# Substitutions in a minibinder for a winged helix regulator

The target is a winged helix family transcriptional regulator from Flavobacteriaceae, or possibly one domain of it.

Target sequence: MSNNNIYSNEVVFCNLKVDINKKKFFVDSKEVKLPKKEFKIIKLLISNPEKVFERKEIFDVVWGNDVIVGERTLDVHIRKLRKKIGGDYIRTIKGVGYALV

Starting binder sequence: SLAAELDKYSVSVLIEAGDRVVAEAVKSKSEAERKKILKDWADIKIALREGDEEGWGSVVYEYLKEDGIDVDAFAAEVKRVAAERNQ

Computed backbone of the complex, before any changes:
């Protein structure tokens, strides 16, 4: 079971860290710049490691309003985010959604 | 690689090139294939507008390839659009 340190403005999972107040993201202690949607996605996933966040849940949190986006939009952001964080941290649960593991 | 070389181009160049290539590609497709390709392309464009200004070319290339679009034509069109914009 992976640890999730939430004592302060920082959430840590393995070599990943999110600074909530500064809206910054780090891999191996090096800042990785993320556009707003990518940051919101990783912030959500790291908030509860191993939880499978359903696609609708991710859409509601990240996009919120009546934005007409198709299923491929989230997948494209996930692929971009995967390229930036490396490893196999983000797992696709086919037909359901995504998890940080 | 060819896909990786496209990462230097801006979102606006990728969108213009993709619009041209997708429009041409769907002319020879069934109605079902056309509908899927156009929807996928619309979804991709939403993500492009929400993300980085660069670094998308390889991602777009891979998604267009998955939809059966001529990615050599896409890469050529990206370069043509960039040249038209005096880069």
């Amino acid at each position: 079971m992976s640890n999730n340190n939430i004592y302060s403005n920082e959430v840590v999972f393995c070599n990943l860290k999110v600074d909530i107040n500064k809206k910054k993201f780090f891999v191996d202690s090096k800042e990785v710049k993320l556009p707003k949607k990518e940051f919101k996605i990783i912030k959500l996933l790291i908030s509860n490691p191993e939880k499978v966040f359903e696609r609708k849940e991710i859409f509601d949190v990240v996009w919120g309003n009546d934005v007409i986006v198709g299923e491929r939009t989230l997948d494209v952001h996930i692929r971009k985010l995967r390229k930036k964080i490396g490893g196999d941290y983000i797992r696709t649960i086919k037909g359901v959604g995504y998890a940080l593991v | 690689s060819l896909a990786a070389e496209l990462d230097k181009y801006s979102v606006s160049v990728l969108i213009e090139a993709g619009d041209r290539v997708v429009a041409e590609a769907v002319k020879s497709k069934s109605e079902a294939e056309r509908k899927k390709i156009l929807k996928d392309w619309a979804d991709i464009k939403i993500a492009l507008r929400e993300g980085d200004e660069e670094g998308w070319g390889s991602v777009v290339y891979e998604y267009l390839k998955e939809d059966g679009i001529d990615v050599d034509a896409f890469a050529a069109e990206v370069k043509r659009v960039a040249a038209e914009r005096n880069q």

Every structure and outcome here is a computed prediction, not a laboratory measurement.

## 1. Mutant K36S/K39F/E62N

In this model, K36S/K39F/E62N appears to leave the binder far worse at binding the target. Beforehand, binder Lys36 in helix 3 sits near the like-charged target Arg72, Lys39 grazes target Gly70 and Glu71, and Glu62 in helix 4 grazes target Arg79. The mutant has no reliable docked arrangement, a loss these marginal contacts do not explain. The starting design remains the incumbent.

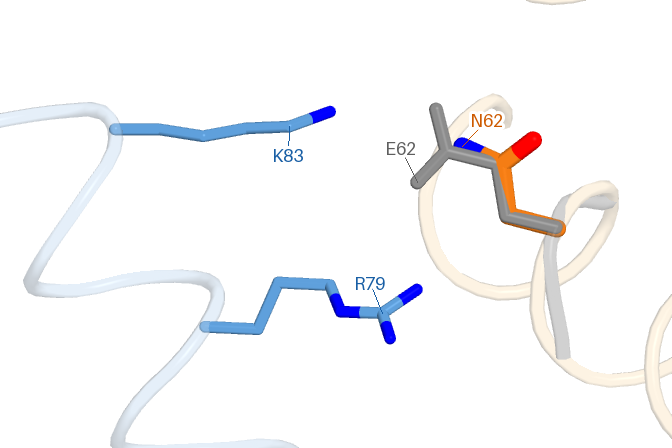
E62N overlaid on the earlier pose near target Arg79 and Lys83, with the old side chain gray, the new one orange and target residues blue. These views use one predicted model apiece and draw its polar contacts as dashes; some don't hold up in repeat predictions, and the text doesn't count them.

## 2. Mutant K36D/I44Y

Predicted binding under K36D/I44Y is severely impaired. Aspartate at binder position 36 could in principle attract target Arg72, but no convincing complex emerges. Binder Ile44 originally rests against target Val76, and a bulky tyrosine may not fit there.

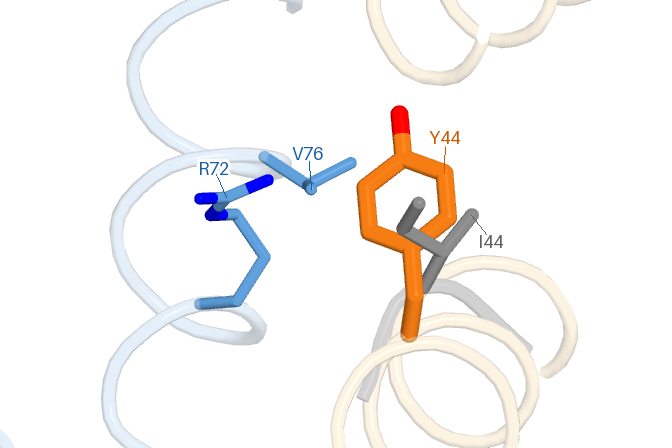
I44Y overlaid on the earlier pose, with target Arg72 and Val76.

## 3. Mutant D43A/Y63F

For binding to the target, D43A/Y63F is predicted to be highly beneficial. In binder helix 3, Ala43 gives up the aspartate's hydrogen bond to the backbone of target Arg72. It retains the packing on target Gly70 and Arg72 and its own backbone hydrogen bond to Thr73, against which it now also packs.

In binder helix 4, Phe63 loses the tyrosine's hydrogen bond to the backbone of target Asp75 and instead packs on that residue, along with Arg72, Val76 and Arg79. Burying polar groups costs hydration, which the lost bonds may not have repaid, although the two substitutions cannot be credited separately. This mutant becomes the incumbent.

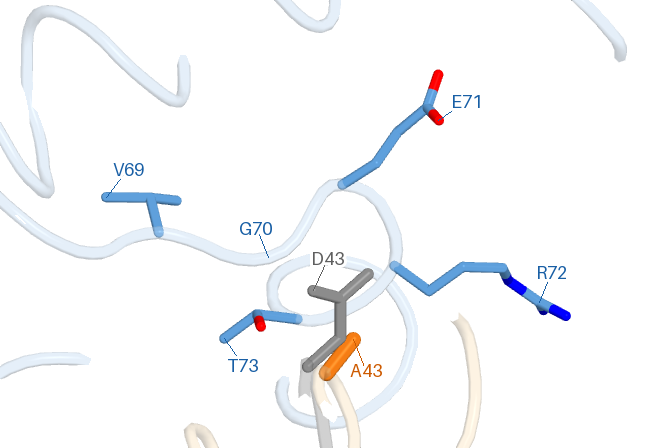
D43A beside target residues Val69 through Thr73.

## 4. Mutant A47Q/W56Y/V59G

A47Q/W56Y/V59G gives a predicted binder far looser than the incumbent, with no dependable pose. In the incumbent, Ala47 lies against target Val76 and His77, Trp56 against target Val76 and Lys80, and Val59 against target Arg79, Lys80 and Lys83. Glutamine may crowd the first site, while glycine removes a packing side chain and tends to destabilize helices.

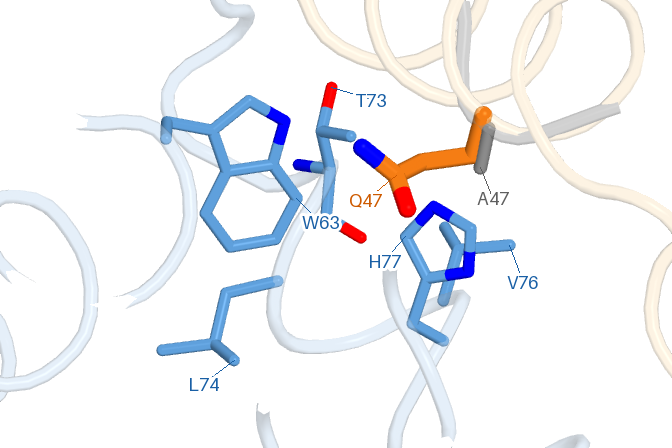
A47Q overlaid on the earlier pose, with target Thr73, Val76 and His77 among its neighbors.

## 5. Mutant K36E/K39A/F63V

In this model, K36E/K39A/F63V appears to weaken binding. Binder Glu36 and Ala39 make no lasting target contact, so the repulsion from target Arg72 disappears, but so does Lys39's salt bridge to target Glu71. Binder Val63 reaches only target Arg79, whereas the ring also covered Arg72, Asp75 and Val76. A new salt bridge from binder Asp67 to target Arg72 apparently fails to compensate.

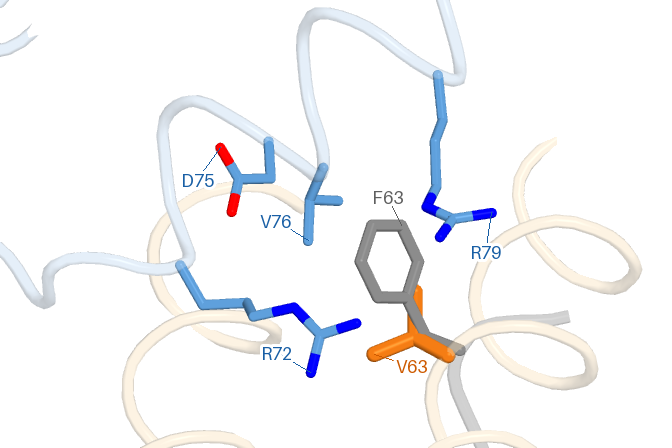
F63V with target Arg72, Asp75, Val76 and Arg79.

## 6. Mutant K39N/A47Y

Binding under K39N/A47Y is expected to be greatly impaired, and the model cannot place the binder with confidence. Binder Asn39 lacks the charge to pair with target Glu71. Binder Tyr47 puts a large ring where a methyl group met target Val76 and His77, again suggesting limited room.

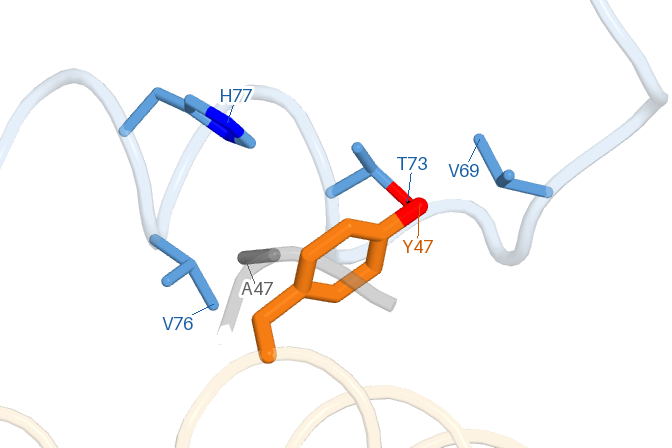
A47Y with target Val69, Thr73, Val76 and His77.

## 7. Mutant D40H/I46L

For predicted binding, D40H/I46L is strongly detrimental. Binder His40 still touches target Arg72 but loses the aspartate's salt bridge. Binder Leu46 keeps target Val69 and Thr73 but not Ile68, and binder Ile44 leaves target Val76. Both charge pairing and fit along helix 3 seem to suffer.

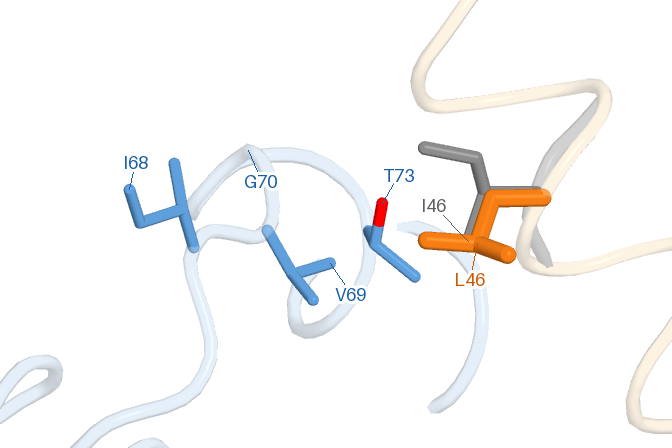
I46L with target Ile68, Val69, Gly70 and Thr73.

## 8. Mutant A43L/A47Y

With A43L/A47Y, the modelled binder is much looser than the incumbent and has no credible pose. The binder's two alanines occupy successive turns of helix 3, facing target Gly70, Arg72 and Thr73, then Val76 and His77. Enlarging both probably prevents close approach, though Tyr47 could be sufficient alone.

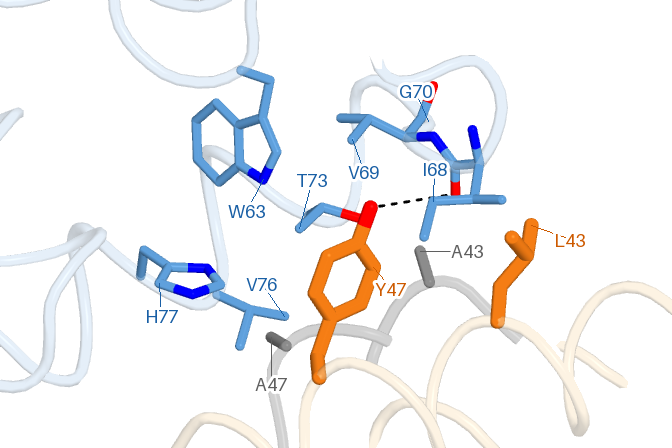
A47Y and A43L with target residues including Gly70, Thr73, Val76 and His77.

## 9. Mutant L2Q/W56Y/E62D

In this model, L2Q/W56Y/E62D appears to leave the binder better at binding the target. Binder position 2, in helix 1, has no stable target contact before or after. Binder Tyr56 preserves the tryptophan's packing on target Val76 and Lys80, while Asp62 keeps the salt bridge to target Arg79 and drops the one to Lys83.

Elsewhere, binder Ile44, Ala47 and Val59 gain packing on target Arg72, Thr73 and Val76, respectively. The smaller ring may let the helices settle closer, but no substitution is isolated. This mutant becomes the incumbent. Its inclusion of W56Y points toward A47Q or V59G as the trouble in mutant 4.

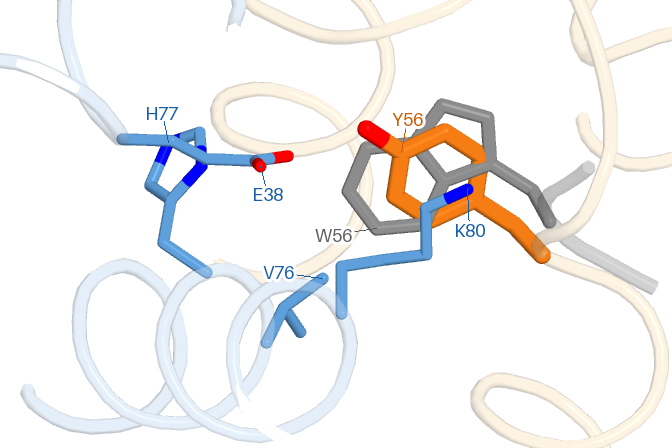
W56Y with target Glu38, Val76, His77 and Lys80.

## 10. Mutant A43G/I46A/Y56F

Predicted binding under A43G/I46A/Y56F is impaired. Binder Gly43 retains its backbone hydrogen bond to target Thr73 but stops packing on Gly70 and Arg72, and binder Ala46 only brushes target Val69 and Thr73. Binder Phe56 shifts from target Val76 toward Lys83 and Lys84, keeping Lys80. The thinner packing seems to outweigh a new salt bridge between binder Glu50 and target Lys37.

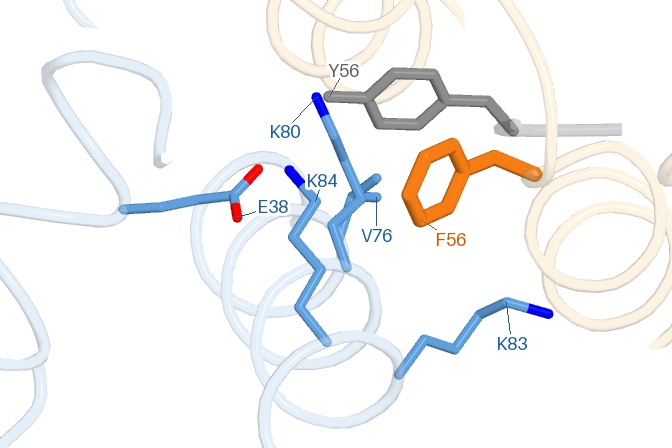
Y56F with target Glu38, Val76, Lys80, Lys83 and Lys84.

## 11. Mutant E54K/Y56F/E66K

For binding to the target, E54K/Y56F/E66K is computed to be highly detrimental, leaving no trustworthy pose. In the incumbent, loop residue Glu54 makes a backbone hydrogen bond to target Lys80, Tyr56 packs on target Val76 and Lys80, and Glu66 pairs with target Arg72 and Arg79. Two charge reversals facing this basic surface plausibly cause repulsion, with the effect of Phe56 unresolved.

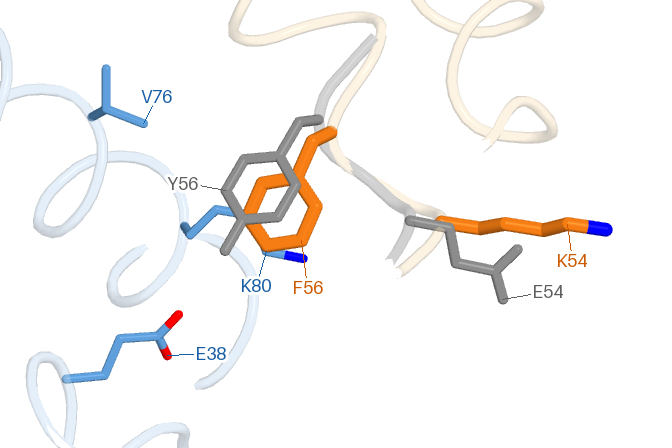
Y56F and E54K overlaid on the earlier pose, with target Glu38, Val76 and Lys80.

## 12. Mutant Y56L/V59D

Y56L/V59D yields a predicted binder far looser than the incumbent. Binder Leu56 touches target Lys83 instead of Val76 and Lys80. Binder Asp59 forms salt bridges with target Arg79 and Lys83 but also leaves Val76. The added charge pairs apparently cannot replace nonpolar cover of that valine, and binder helix 3 loses contacts with target Thr73 as well.

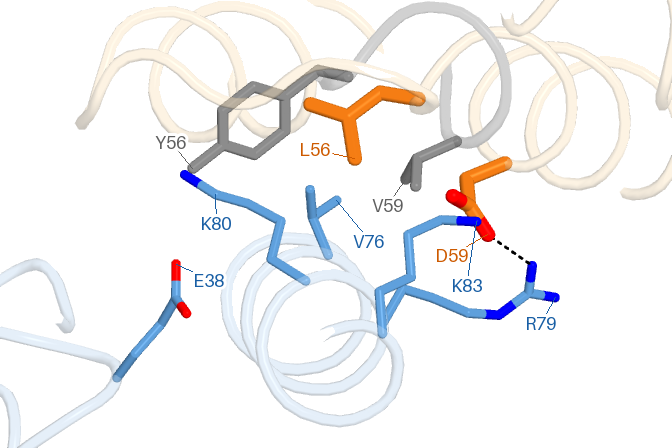
V59D and Y56L with target Glu38, Val76, Arg79, Lys80 and Lys83.

## 13. Mutant D52I/F63Q

In this model, D52I/F63Q appears to leave binding much weaker. Binder Asp52, in the loop between helices 3 and 4, packs on target Pro35 and pairs with Lys80 and Lys84, despite the nearby acidic Glu38. Isoleucine holds none of these contacts. Binder Gln63 still meets target Arg72, Val76 and Arg79 but loses Asp75. The missing salt bridges and aromatic surface may both matter.

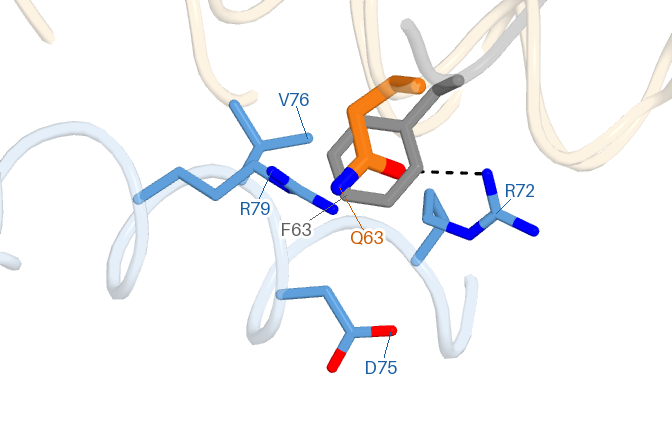
F63Q with target Arg72, Asp75, Val76 and Arg79.

## 14. Mutant D40S/E50V

Modelled binding under D40S/E50V is severely impaired. Binder Ser40 offers target Arg72 a hydrogen bond in place of a salt bridge. Binder Glu50 had packed on target Lys37 and hydrogen-bonded to Trp63 and His77. Valine instead packs on target Trp63 and Val67, with a backbone hydrogen bond to Trp63. The pose shifts, suggesting that these acids help position helix 3.

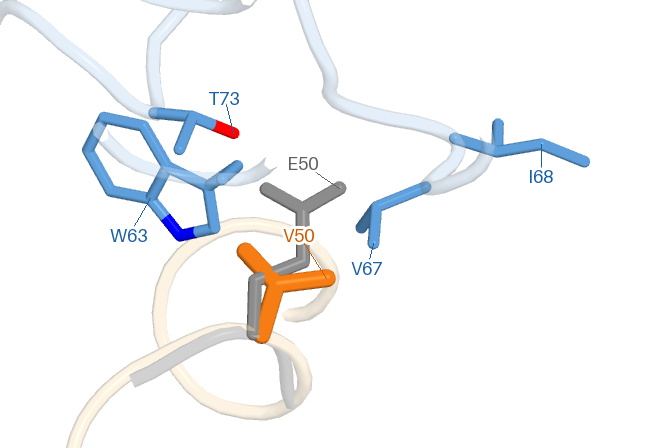
E50V with the old binder overlaid on the new pose, beside target Trp63, Val67, Ile68 and Thr73.

## 15. Mutant G51Y/E54D

For predicted binding, G51Y/E54D is strongly detrimental. Binder Tyr51 packs on target Pro35, which glycine only skimmed, but binder Asp52 loses that contact. Binder Asp54 lacks the earlier backbone hydrogen bond to target Lys80, and binder Glu50 loses its bond to target Trp63. Glycine may permit a loop shape that tyrosine disfavors.

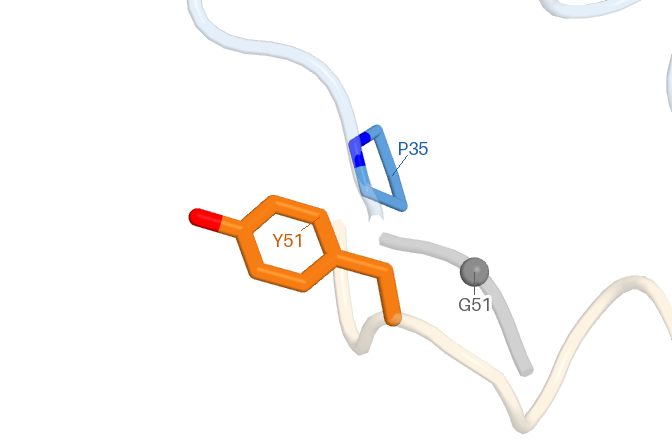
G51Y beside target Pro35.

## 16. Mutant A43E/E54L

With A43E/E54L, the binder is predicted to be about as tight as the incumbent, which stays in place. Binder Glu43 keeps the alanine's contacts and adds a hydrogen bond to the backbone of target Arg72, so this site can accept a long, flexible side chain. Binder Leu54 gives up the backbone bond to target Lys80, and binder Ile46 loses target Val69. These effects may cancel, or each may be small.

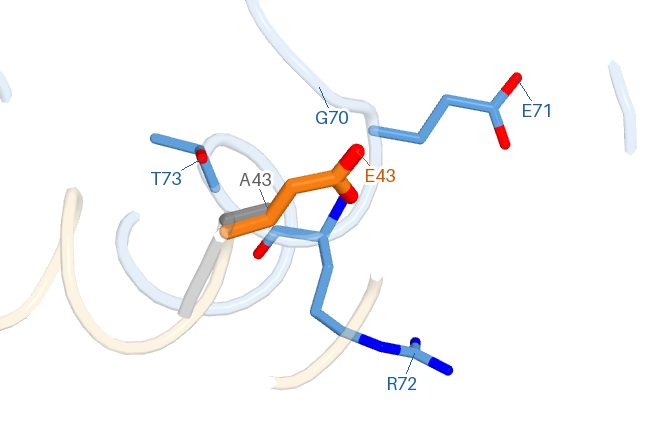
A43E with target Gly70, Glu71, Arg72 and Thr73.

## 17. Mutant Y56E/V59W/D62M

In this model, Y56E/V59W/D62M appears to leave the binder far worse at binding, without a well-defined complex. Binder Glu56 removes the ring from target Val76 and Lys80, Trp59 adds bulk where valine fitted against target Val76 and Arg79, and Met62 cannot form the salt bridge to Arg79. Any of these could contribute.

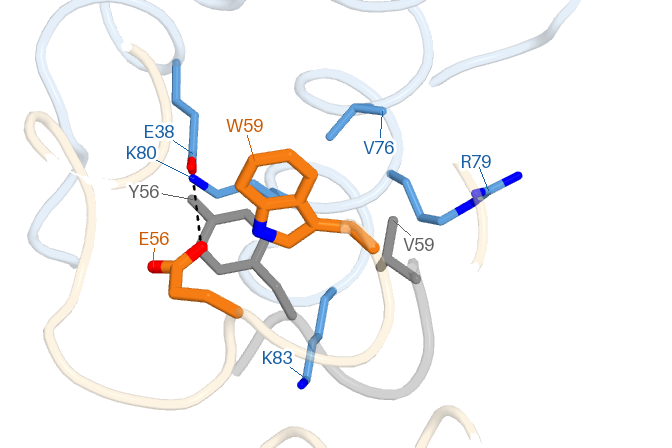
V59W and Y56E with target Glu38, Val76, Arg79, Lys80 and Lys83.

## The resulting design

The best design is mutant 9, which carries L2Q/D43A/W56Y/E62D/Y63F. It has a confidently modelled interface and is predicted to bind far better than the starting design.

Final binder sequence: SQAAELDKYSVSVLIEAGDRVVAEAVKSKSEAERKKILKDWAAIKIALREGDEEGYGSVVYDFLKEDGIDVDAFAAEVKRVAAERNQ

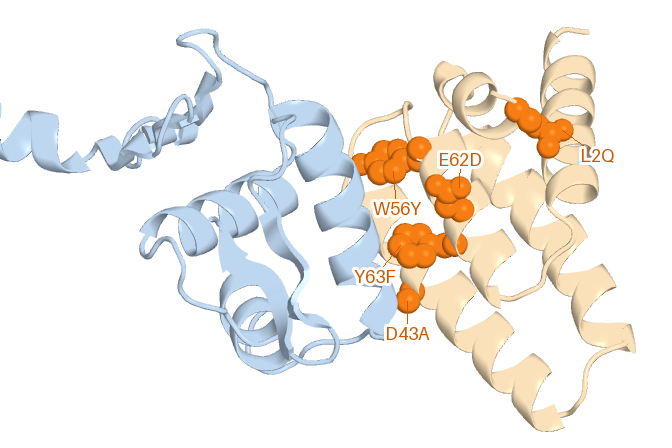
The final complex, with the target pale blue, the binder pale orange and side chains that differ from the start as orange spheres.

## What the target wants from a binder

The predictions favor close nonpolar packing around target Thr73 and Val76, bordered by acids. Because every mutant combines substitutions, the preferences at single positions are inferences.

In binder helix 3, they favor isoleucine at 44 and 46 and alanine at 47. Alanine also suits position 43, where glutamate appears tolerated. In helix 4, they favor Tyr56, Val59 and Phe63, which together cover target Val76 and the neighboring basic side chains.

Around this core, binder Asp40, Asp62, Glu66 and Asp67 pair with target Arg72 or Arg79, Asp52 with target Lys80 and Lys84, and Asp7 with target Lys83. Binder Glu50 hydrogen-bonds to target Trp63 and His77.

The predictions argue against enlarging binder Ala47, replacing Gly51 or Val59, removing the rings at 56 and 63, or neutralizing or reversing the acids that form salt bridges. An added salt bridge seems a poor trade for lost packing on target Val76.